The target is 50S ribosomal protein L18e, a component of the large ribosomal subunit in archaea.

Target sequence: MEKMKHGPENIQTLKLVTKLNKKKGLWRRVSEILCASRRRRPEMNVGRLARVTKAGDIAVLPGKLLSGGEIGHAVTIGCMGASAAAKKKVEAAKGKVVALAVLFEKHADGKGVRLLK

The binder is an antibody Fv, with its heavy and light chains each numbered sequentially.

Starting design: VH: DVQLQESGPSLVKPSQTLSLTCSVTGDSIKTDNWSWIRKFPGNRLEYMGYVSLSGRPTYNPSLKSRISITRDTSKNQYYLDLNSVTTEDTATYYCANDEGEYWGQGTLVTVSA VL: DIVLTQSPATLSVTPGNSVSLSCRASQSVGANLHWYQQKSHESPRLLIKFVNRRASGIPSRFSGSGSGTDFTLSINSVETEDFGMYFCQQLKSSSYTFGGGTKLEIK

Modelled complex:
């Protein structure tokens, strides 16, 4: 298991990281990003999400989804957090914004999941 | 396993409100978008609308003045209300999750005097 | 509104042969297109999501292709359990329109 490198996290984040660190590939890389500094976690606007994804993509963002821009196709994205406006925009395009743990439970093997930074 | 079950009346009189319940087991309704679809005589399908995992509805514009889709997360159920029905609303009504991976068995609702 | 036109309306095929079903949209839907199968007395079944992504549990003999306005569902080596109705659905507009369907029947 990869150790947390910076300050204490809440217990739910630590439990998630422990589960992810047991995996190889995508979820291991997600675990590594979460174990780094919280300031180094990615942030991404909805507009950039739209540019880097295609309809039906499943993506993980080990950071925060922000509301800037527009998205016109369905994406399922798991993230550490999302503004209410970002959720609204993604859901208006028939997409889904879910917690990282929920995305992991449904896609534990990482197949077909894109890591966004 | 996720299972969906429609329930409600099989006969509704014109001008009344058609009210249906979809009961979901095997998953929380907070984790997906949940739809109502109907099939008319003659095999024509119509998407009616959905309620998002955040509880926000989106409706087919052709129905927006008459339709309401709501949910109760404590009961793990979501609902269809269709106001001011006519005989043209006679159809088999299905509940389904967002991508159509899970469907109820469907319930025939007949609108007649 | 976006109209989906499926052709042919009926397709007769001998089991073992391959077929292609057409769905054409009145305006571009990008990759926002699903395919469903519905057999008599059953609920619809998702086959293909987003043009070319097989849904879970769908045999590899089913595949989808196309983009924009012109889409195809292909069934290689049709089996007897494949007979029934096939519908496309667009996901670009909030009407989420279905096509009129293609009936696949035994020749």
């Amino acid at each position: 298991m990869e150790k947390m490198k910076h300050g204490p996290e809440n217990i739910q984040t630590l439990k998630l990281v422990t589960k992810l660190n047991k995996k190889k590939g995508l979820w291991r890389r997600v675990s590594e990003i979460l174990c780094a500094s919280r300031r180094r976690r990615p942030e991404m606007n909805v507009g950039r999400l739209a540019r880097v994804t295609k309809a039906g993509d499943i993506a993980v963002l080990p950071g925060k989804l922000l509301s800037g821009g527009e998205i016109g196709h369905a994406v399922t994205i798991g993230c550490m957090g999302a503004s209410a406006a970002a959720k609204k925009k993604v859901e208006a395009a028939k997409g889904k914004v879910v917690a990282l743990a929920v995305l992991f439970e449904k896609h534990a093997d990482g197949k077909g999941v894109r890591l966004l930074k | 396993d996720v299972q969906l079950q429609e329930s409600g009346p099989s006969l509704v009189k014109p001008s009344q409100t058609l009210s249906l319940t979809c009961s979901v087991t095997g998953d929380s309704i907070k984790t997906d978008n949940w739809s109502w679809i109907r099939k008319f005589p003659g095999n024509r399908l119509e998407y009616m609308g959905y309620v998002s995992l955040s509880g926000r509805p989106t409706y087919n514009p052709s129905l927006k003045s008459r339709i309401s889709i709501t949910r109760d997360t404590s009961k793990n159920q979501y609902y269809l209300d269709l106001n001011s029905v006519t005989t043209e609303d006679t159809a088999t009504y299905y509940c389904a999750n967002d991508e159509g991976e899970y469907w109820g068995q469907g319930t025939l609702v007949t609108v007649s005097a | 509104d976006i109209v989906l036109t499926q052709s042919p309306a009926t397709l007769s095929v001998t089991p073992g042969n391959s077929v292609s079903l057409s769905c054409r949209a009145s305006q571009s839907v990008g990759a926002n297109l699903h395919w469903y199968q519905q057999k008599s007395h059953e609920s619809p079944r998702l086959l293909i999501k987003f043009v070319n992504r097989r849904a879970s549990g769908i045999p590899s003999r089913f595949s989808g292709s196309g983009s924009g306005t012109d889409f195809t569902l292909s069934i290689n080596s049709v089996e007897t359990e494949d007979f029934g109705m096939y519908f496309c659905q667009q996901l670009k507009s909030s009407s989420y329109t279905f096509g009129g369907g293609t009936k696949l029947e035994i020749k």

The site on the target spans helix residues such as Lys88, Glu91 and Lys106, strand residues such as Lys96, and loops carrying Ala55, Gly56, Asp57 and Lys94. Every structure and outcome here is computed, and nothing has been measured. Each variant is built on the incumbent, the best design so far, and compared with it.

## Variant 1: heavy D98L

Problem: What does heavy D98L do in CDR-H3?

Solution: It is predicted to be harmful. Heavy Asp98 lies against target Lys94 and Lys96 and forms a salt bridge with the latter. With leucine, the complex cannot be modelled reliably, plausibly because an acid is lost beside these lysines. The incumbent stays.

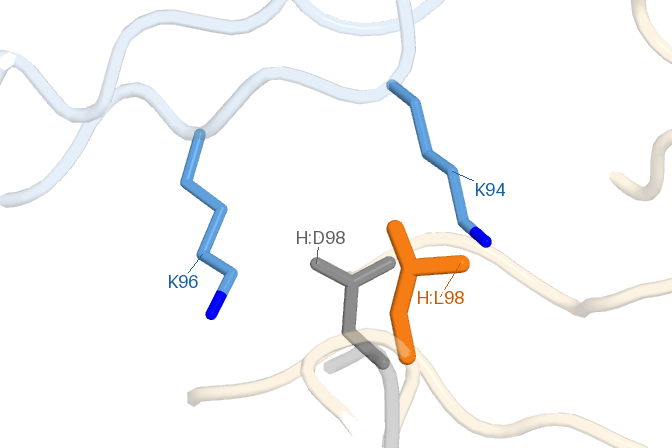
Heavy D98L, laid onto the earlier design's pose near target Lys94 and Lys96, with the old side chain gray, the new one orange and target residues blue. Here and below, any dashes link polar atoms that lie close in one sampled model; the description keeps to bonds found in a majority of the models.

## Variant 2: light A31W/R53L

Problem: How does light A31W/R53L, in CDR-L1 and CDR-L2, fare?

Solution: The pair is a large predicted loss and is dropped. Light Ala31 has no consistent target contact, but light Arg53 hydrogen-bonds to the backbone of target Ala55 and Gly56 and pairs with Asp57. Leucine's side chain can do neither. The variant's pose is uncertain, however, and the bulky tryptophan may share the blame.

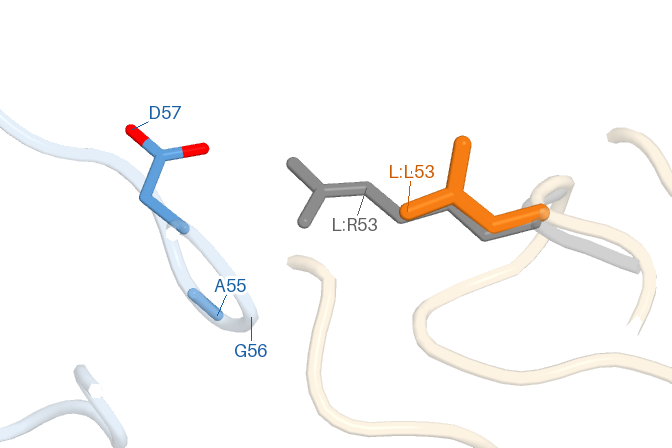
Light R53L, laid onto the earlier design's pose near target Ala55, Gly56 and Asp57.

## Variant 3: heavy N33Q/S52R

Problem: What follows from heavy N33Q/S52R, which lengthens side chains in CDR-H1 and CDR-H2?

Solution: It is expected to hurt badly, so the incumbent holds. Heavy Asn33 grazes target Lys94, Gly95 and Lys96, while heavy Ser52 hydrogen-bonds to target Glu91. No dependable pose emerges for the variant. Crowding is possible, but neither mutation can be singled out.

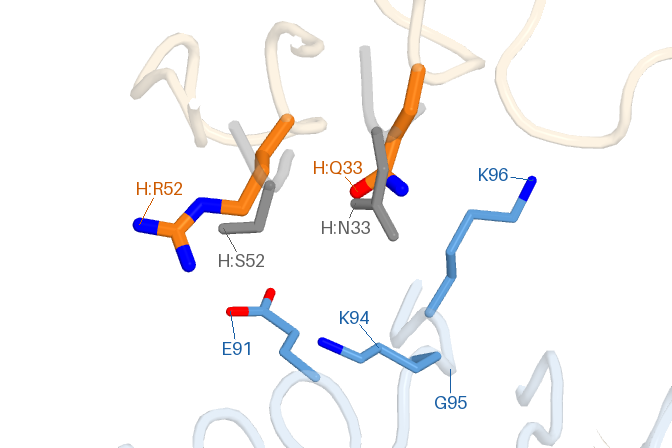
Heavy N33Q/S52R with target Glu91, Lys94, Gly95 and Lys96.

## Variant 4: light L91D

Problem: Does light L91D suit CDR-L3?

Solution: It is predicted to weaken binding and is set aside. Light Leu91 rests against target Lys94. Aspartate might seem a natural partner for lysine, but the model settles on no trustworthy pose. A charge helps only if it is well placed, and this one may not be.

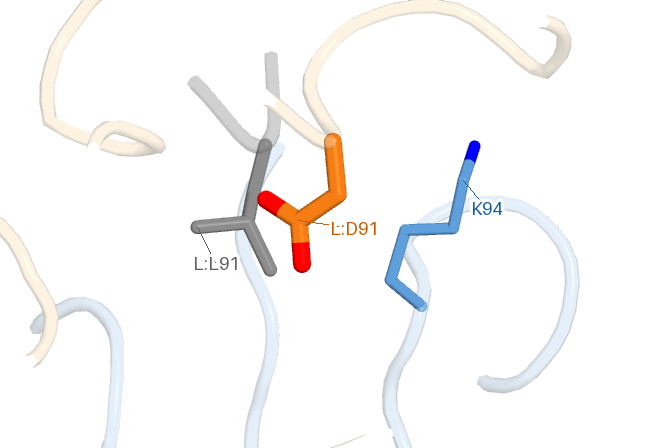
Light L91D with target Lys94.

## Variant 5: heavy R56G

Problem: What happens when heavy R56G removes a CDR-H2 side chain?

Solution: The mutation is predicted to be harmless, though it does not replace the incumbent. Heavy Arg56 leans on target Lys88 and forms a salt bridge with Glu91, whereas glycine keeps no stable contact. Heavy Tyr50 also loses its packing against target Lys94, and heavy Ser52 its hydrogen bond to Glu91. The contacts do not explain why this costs so little.

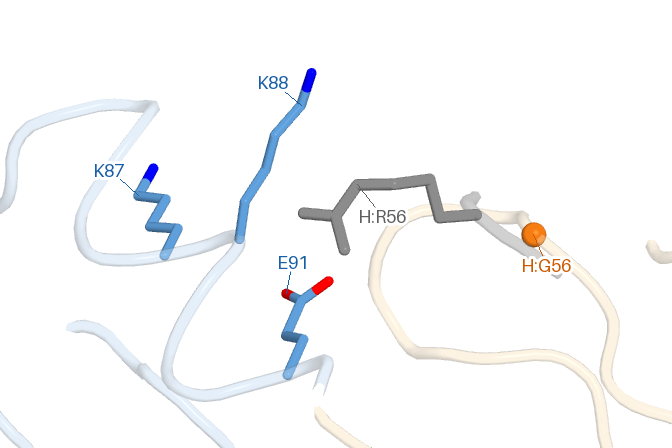
Heavy R56G with target Lys87, Lys88 and Glu91.

## Variant 6: light N32S

Problem: Does light N32S matter in CDR-L1?

Solution: It is a predicted gain and becomes the incumbent. Light Asn32 only brushes target Ala55, and serine brushes both Ala55 and His73. A smaller polar residue may fit this edge more easily, but such faint contacts offer little explanation.

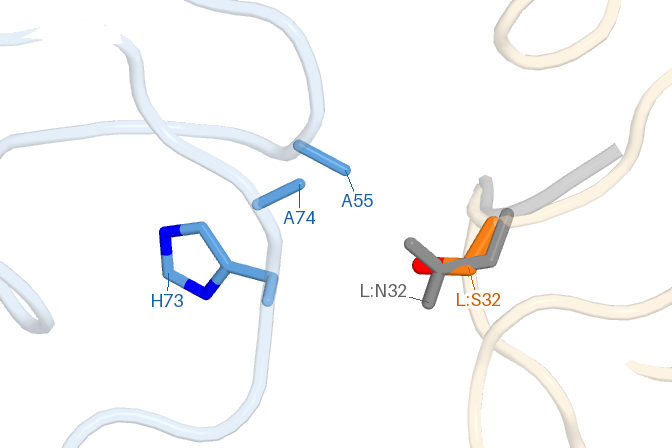
Light N32S with target Ala55, His73 and Ala74.

## Variant 7: heavy E99Y

Problem: What comes of placing an aromatic ring in CDR-H3 with heavy E99Y?

Solution: It is predicted to be neutral and is not kept. Heavy Glu99 has no lasting target contact, while tyrosine hydrogen-bonds to the backbone of target Lys94. Losses elsewhere may cancel that benefit: heavy Tyr50 and Ser52 stop packing against target Lys94 and Glu91, respectively, and light Arg53 loses its bond to the target's Gly56 backbone.

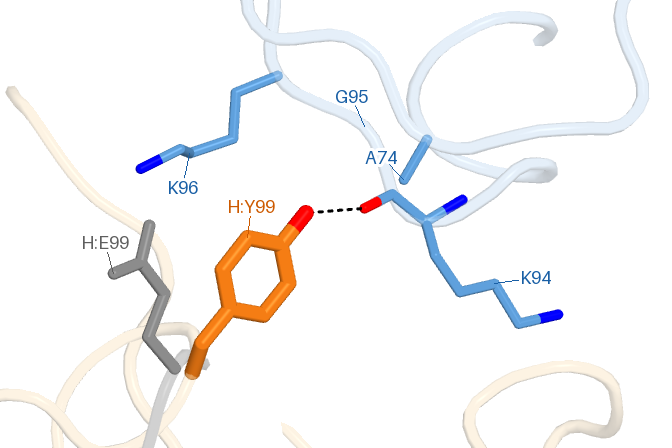
Heavy E99Y with target Ala74, Lys94, Gly95 and Lys96.

## Variant 8: heavy E99W

Problem: How does heavy E99W fare at the same position?

Solution: It is expected to help and is carried forward. Unlike the idle glutamate, tryptophan lightly touches target Ala74 and Thr76. Heavy Tyr47 gains a hydrogen bond to target Lys94, while light Leu91 loses its packing there. Since tyrosine also removes the charge without a predicted gain, the larger ring's shape probably matters.

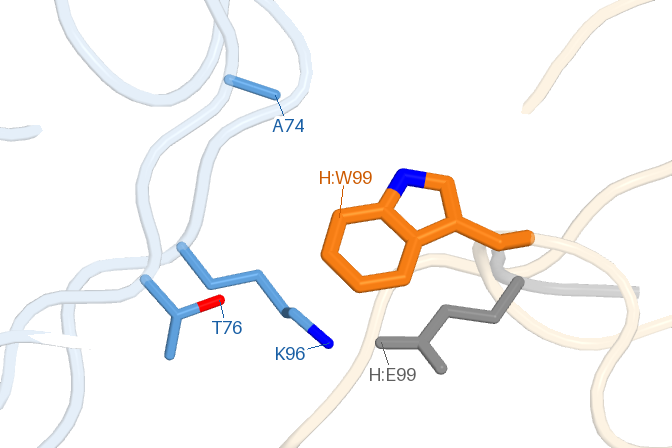
Heavy E99W with target Ala74, Thr76 and Lys96.

## Variant 9: heavy S54T

Problem: What does an extra methyl group do in CDR-H2, with heavy S54T?

Solution: It is predicted to be harmful and is discarded. Heavy Ser54 hydrogen-bonds to target Glu91, which threonine hardly reaches. Heavy Tyr47 loses its bond to target Lys94, and heavy Tyr50 lets go of both Lys94 and the Glu91 backbone, although heavy Thr31 gains contact with target Val102. The branched side chain may unsettle a closely fitted loop.

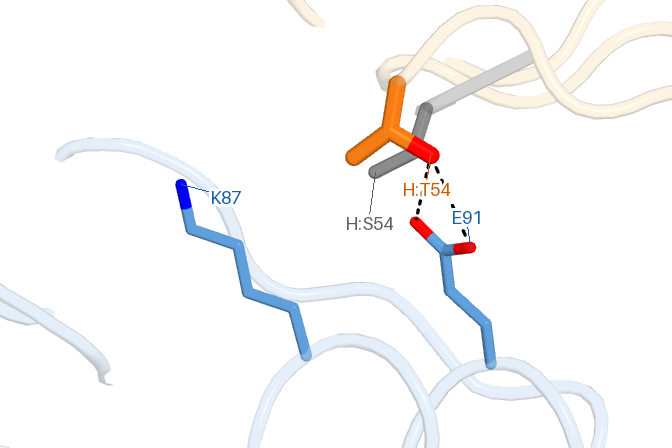
Heavy S54T with target Lys87 and Glu91.

## Variant 10: heavy L53V

Problem: And what of heavy L53V, one residue away?

Solution: It is predicted to strengthen binding, making it the incumbent. Valine sits against target Lys96 as leucine does, so the differences lie elsewhere. Heavy Thr31 now contacts target Val102 and hydrogen-bonds to Lys106 through both side chain and backbone, while heavy Tyr47 loses its bond to target Lys94. The shorter side chain may let CDR-H1 settle closer.

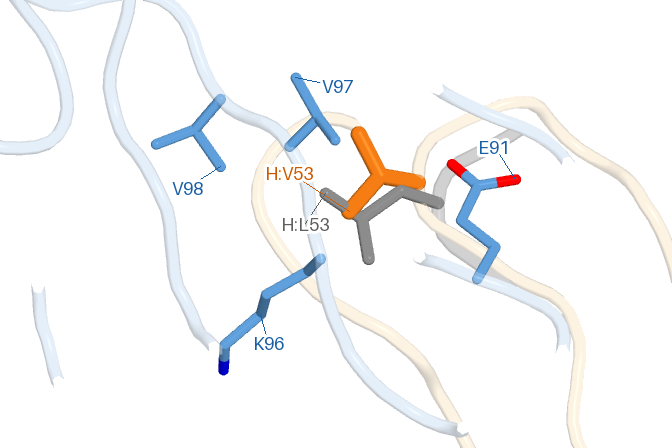
Heavy L53V with target Glu91, Lys96, Val97 and Val98.

## Variant 11: heavy D98S/light F50Y

Problem: How does heavy D98S/light F50Y, in CDR-H3 and CDR-L2, compare?

Solution: It is a predicted loss and goes no further. Heavy Asp98 by now forms salt bridges with target Lys94 and Lys96, whereas serine holds no regular contact. Light Tyr50 keeps phenylalanine's contact with target Ala55 and Gly56 but not Ala74, and heavy Thr31 loses its backbone bond to target Lys106. The missing acid is a likely cause, though the mutations are not separated.

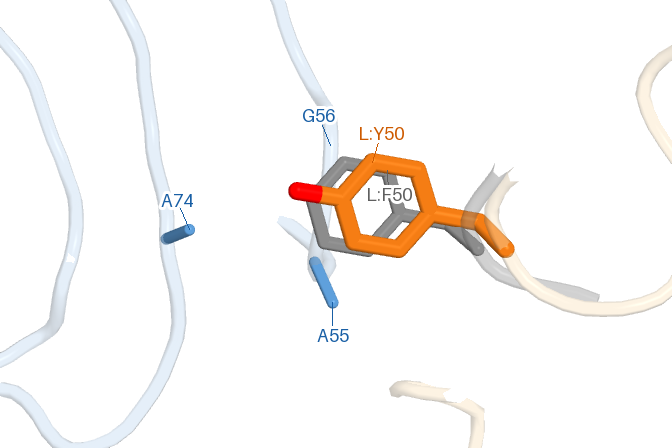
Light F50Y with target Ala55, Gly56 and Ala74.

## Variant 12: heavy D98L

Problem: What does heavy D98L do in the present incumbent?

Solution: It is again expected to hurt and is not adopted. Leucine lies against target Lys94 but gives up aspartate's salt bridges and its backbone hydrogen bond to that lysine. Heavy Asp32 gains packing against target Lys96 and heavy Trp99 bonds to the Lys94 backbone, while light Arg53 loses its bond to target Gly56. The new contacts apparently cannot make up for leaving Lys94 without an acid.

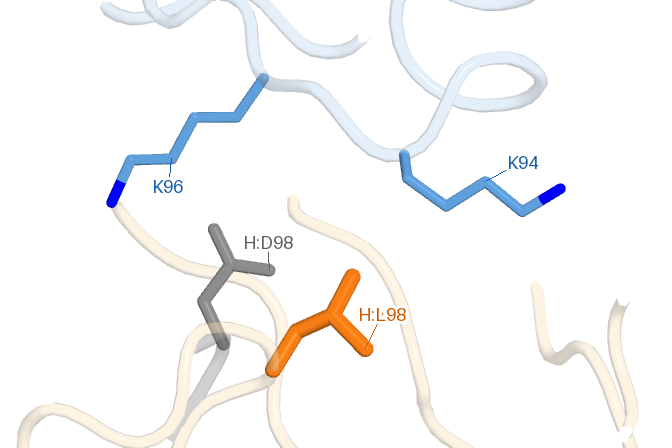
Heavy D98L with target Lys94 and Lys96.

## Variant 13: heavy D98L/light Y96D

Problem: What happens with heavy D98L/light Y96D, which adds a CDR-L3 mutation?

Solution: The pair is predicted to be helpful and becomes the incumbent. Heavy Leu98 again lies against target Lys94, and light Asp96 forms a salt bridge with that lysine, where tyrosine only packed. The new contacts of heavy Asp32 and Trp99 recur, while heavy Thr31 loses its backbone bond to target Lys106.

Since heavy D98L alone is a predicted loss, light Y96D makes the difference in this background, though it is never tried alone. Lys94 seems to benefit from a nonpolar neighbor along its stem as long as an acid meets its tip.

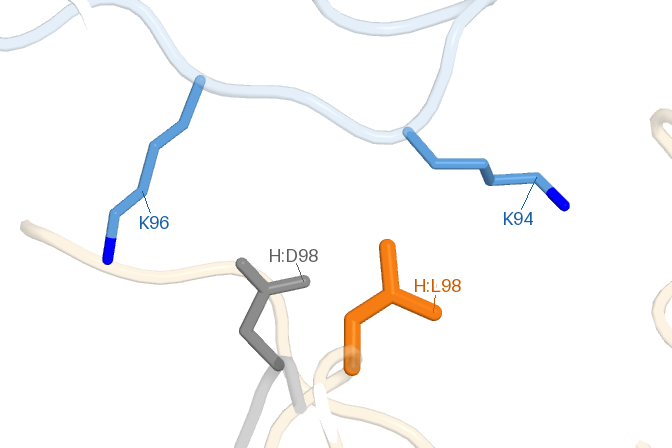
Heavy D98L with target Lys94 and Lys96.

## Variant 14: heavy Y50H/light F50T

Problem: What is the effect of heavy Y50H/light F50T, which shrinks residues in CDR-H2 and CDR-L2?

Solution: The predicted result is essentially unchanged, and the incumbent remains. Heavy His50 keeps tyrosine's contact with target Lys94 but not its hydrogen bond to the Glu91 backbone. Light Thr50 still meets target Ala55 but no longer Gly56 or Ala74. Those lost contacts appear dispensable, at least in this combination.

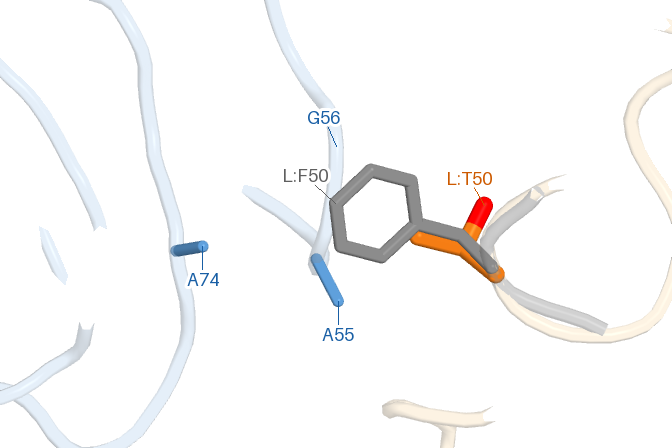
Light F50T with target Ala55, Gly56 and Ala74.

## Variant 15: heavy V53N/light S93T

Problem: How does heavy V53N/light S93T, in CDR-H2 and CDR-L3, turn out?

Solution: It is predicted to weaken binding and is left behind. Heavy Asn53 trades valine's packing against target Lys96 for a hydrogen bond to the Val97 backbone. Light Thr93 keeps serine's backbone bond to target Lys94. This points to the lost nonpolar contact as the cost, although the threonine cannot be ruled out.

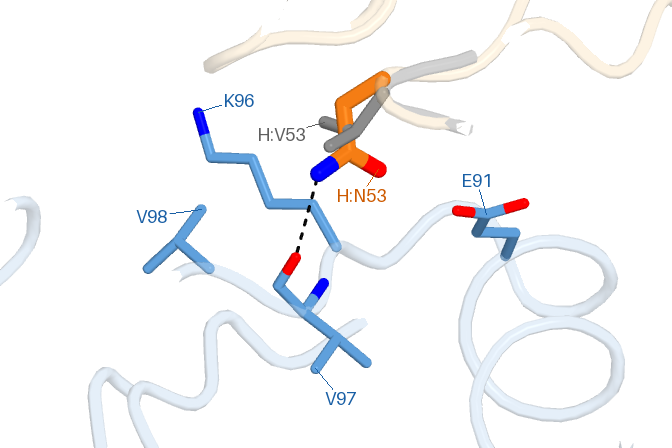
Heavy V53N with target Glu91, Lys96, Val97 and Val98.

## Variant 16: heavy S52K

Problem: What does a positive charge do in CDR-H2, with heavy S52K?

Solution: It is predicted to be harmless, with no gain over the incumbent. Lysine lies against target Glu91 but loses serine's hydrogen bond and forms no salt bridge. Heavy Tyr50 loses its bond to the Glu91 backbone, and heavy Arg56 its contact with target Lys88. The position evidently tolerates a long basic residue, though the contacts do not show why.

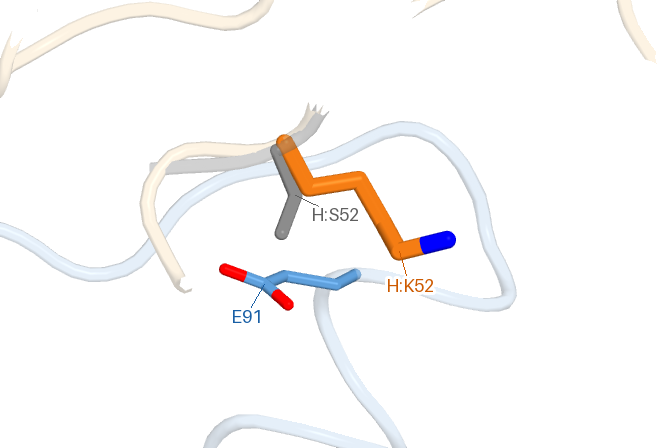
Heavy S52K with target Glu91.

## The final design

The overall best is variant 13, which carries heavy L53V/D98L/E99W and light N32S/Y96D. It is a large predicted gain over the start, with a confidently modelled interface.

Final design: VH: DVQLQESGPSLVKPSQTLSLTCSVTGDSIKTDNWSWIRKFPGNRLEYMGYVSVSGRPTYNPSLKSRISITRDTSKNQYYLDLNSVTTEDTATYYCANLWGEYWGQGTLVTVSA VL: DIVLTQSPATLSVTPGNSVSLSCRASQSVGASLHWYQQKSHESPRLLIKFVNRRASGIPSRFSGSGSGTDFTLSINSVETEDFGMYFCQQLKSSSDTFGGGTKLEIK

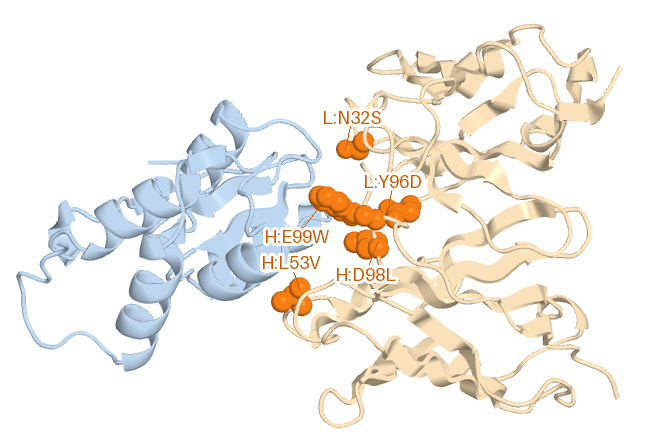
The whole final complex, with the target pale blue, the binder pale orange and side chains that differ from the start as orange spheres.

## What this target wants

The predictions favor surrounding target Lys94, with an acid at light 96 and packing from heavy Leu98 and Tyr50. They also favor tryptophan at heavy 99, which in the final design bonds to the Lys94 backbone and covers target Gly56 and Ala74.

Target Lys96 is best served by a compact nonpolar valine at heavy 53, alongside a salt bridge from heavy Asp32. Target Glu91 favors serine at heavy 54, while heavy 52 and 56 are more forgiving. At the edges, heavy Asp27 and Thr31 hold target Lys106, light Arg53 pairs with target Asp57, and serine is preferred to asparagine at light 32.

The predictions argue against removing the acid at heavy 98 without supplying another for Lys94, placing aspartate at light 91, or putting threonine at heavy 54. With less certainty, since each is tested only alongside another mutation, they also disfavor leucine at light 53 and asparagine at heavy 53.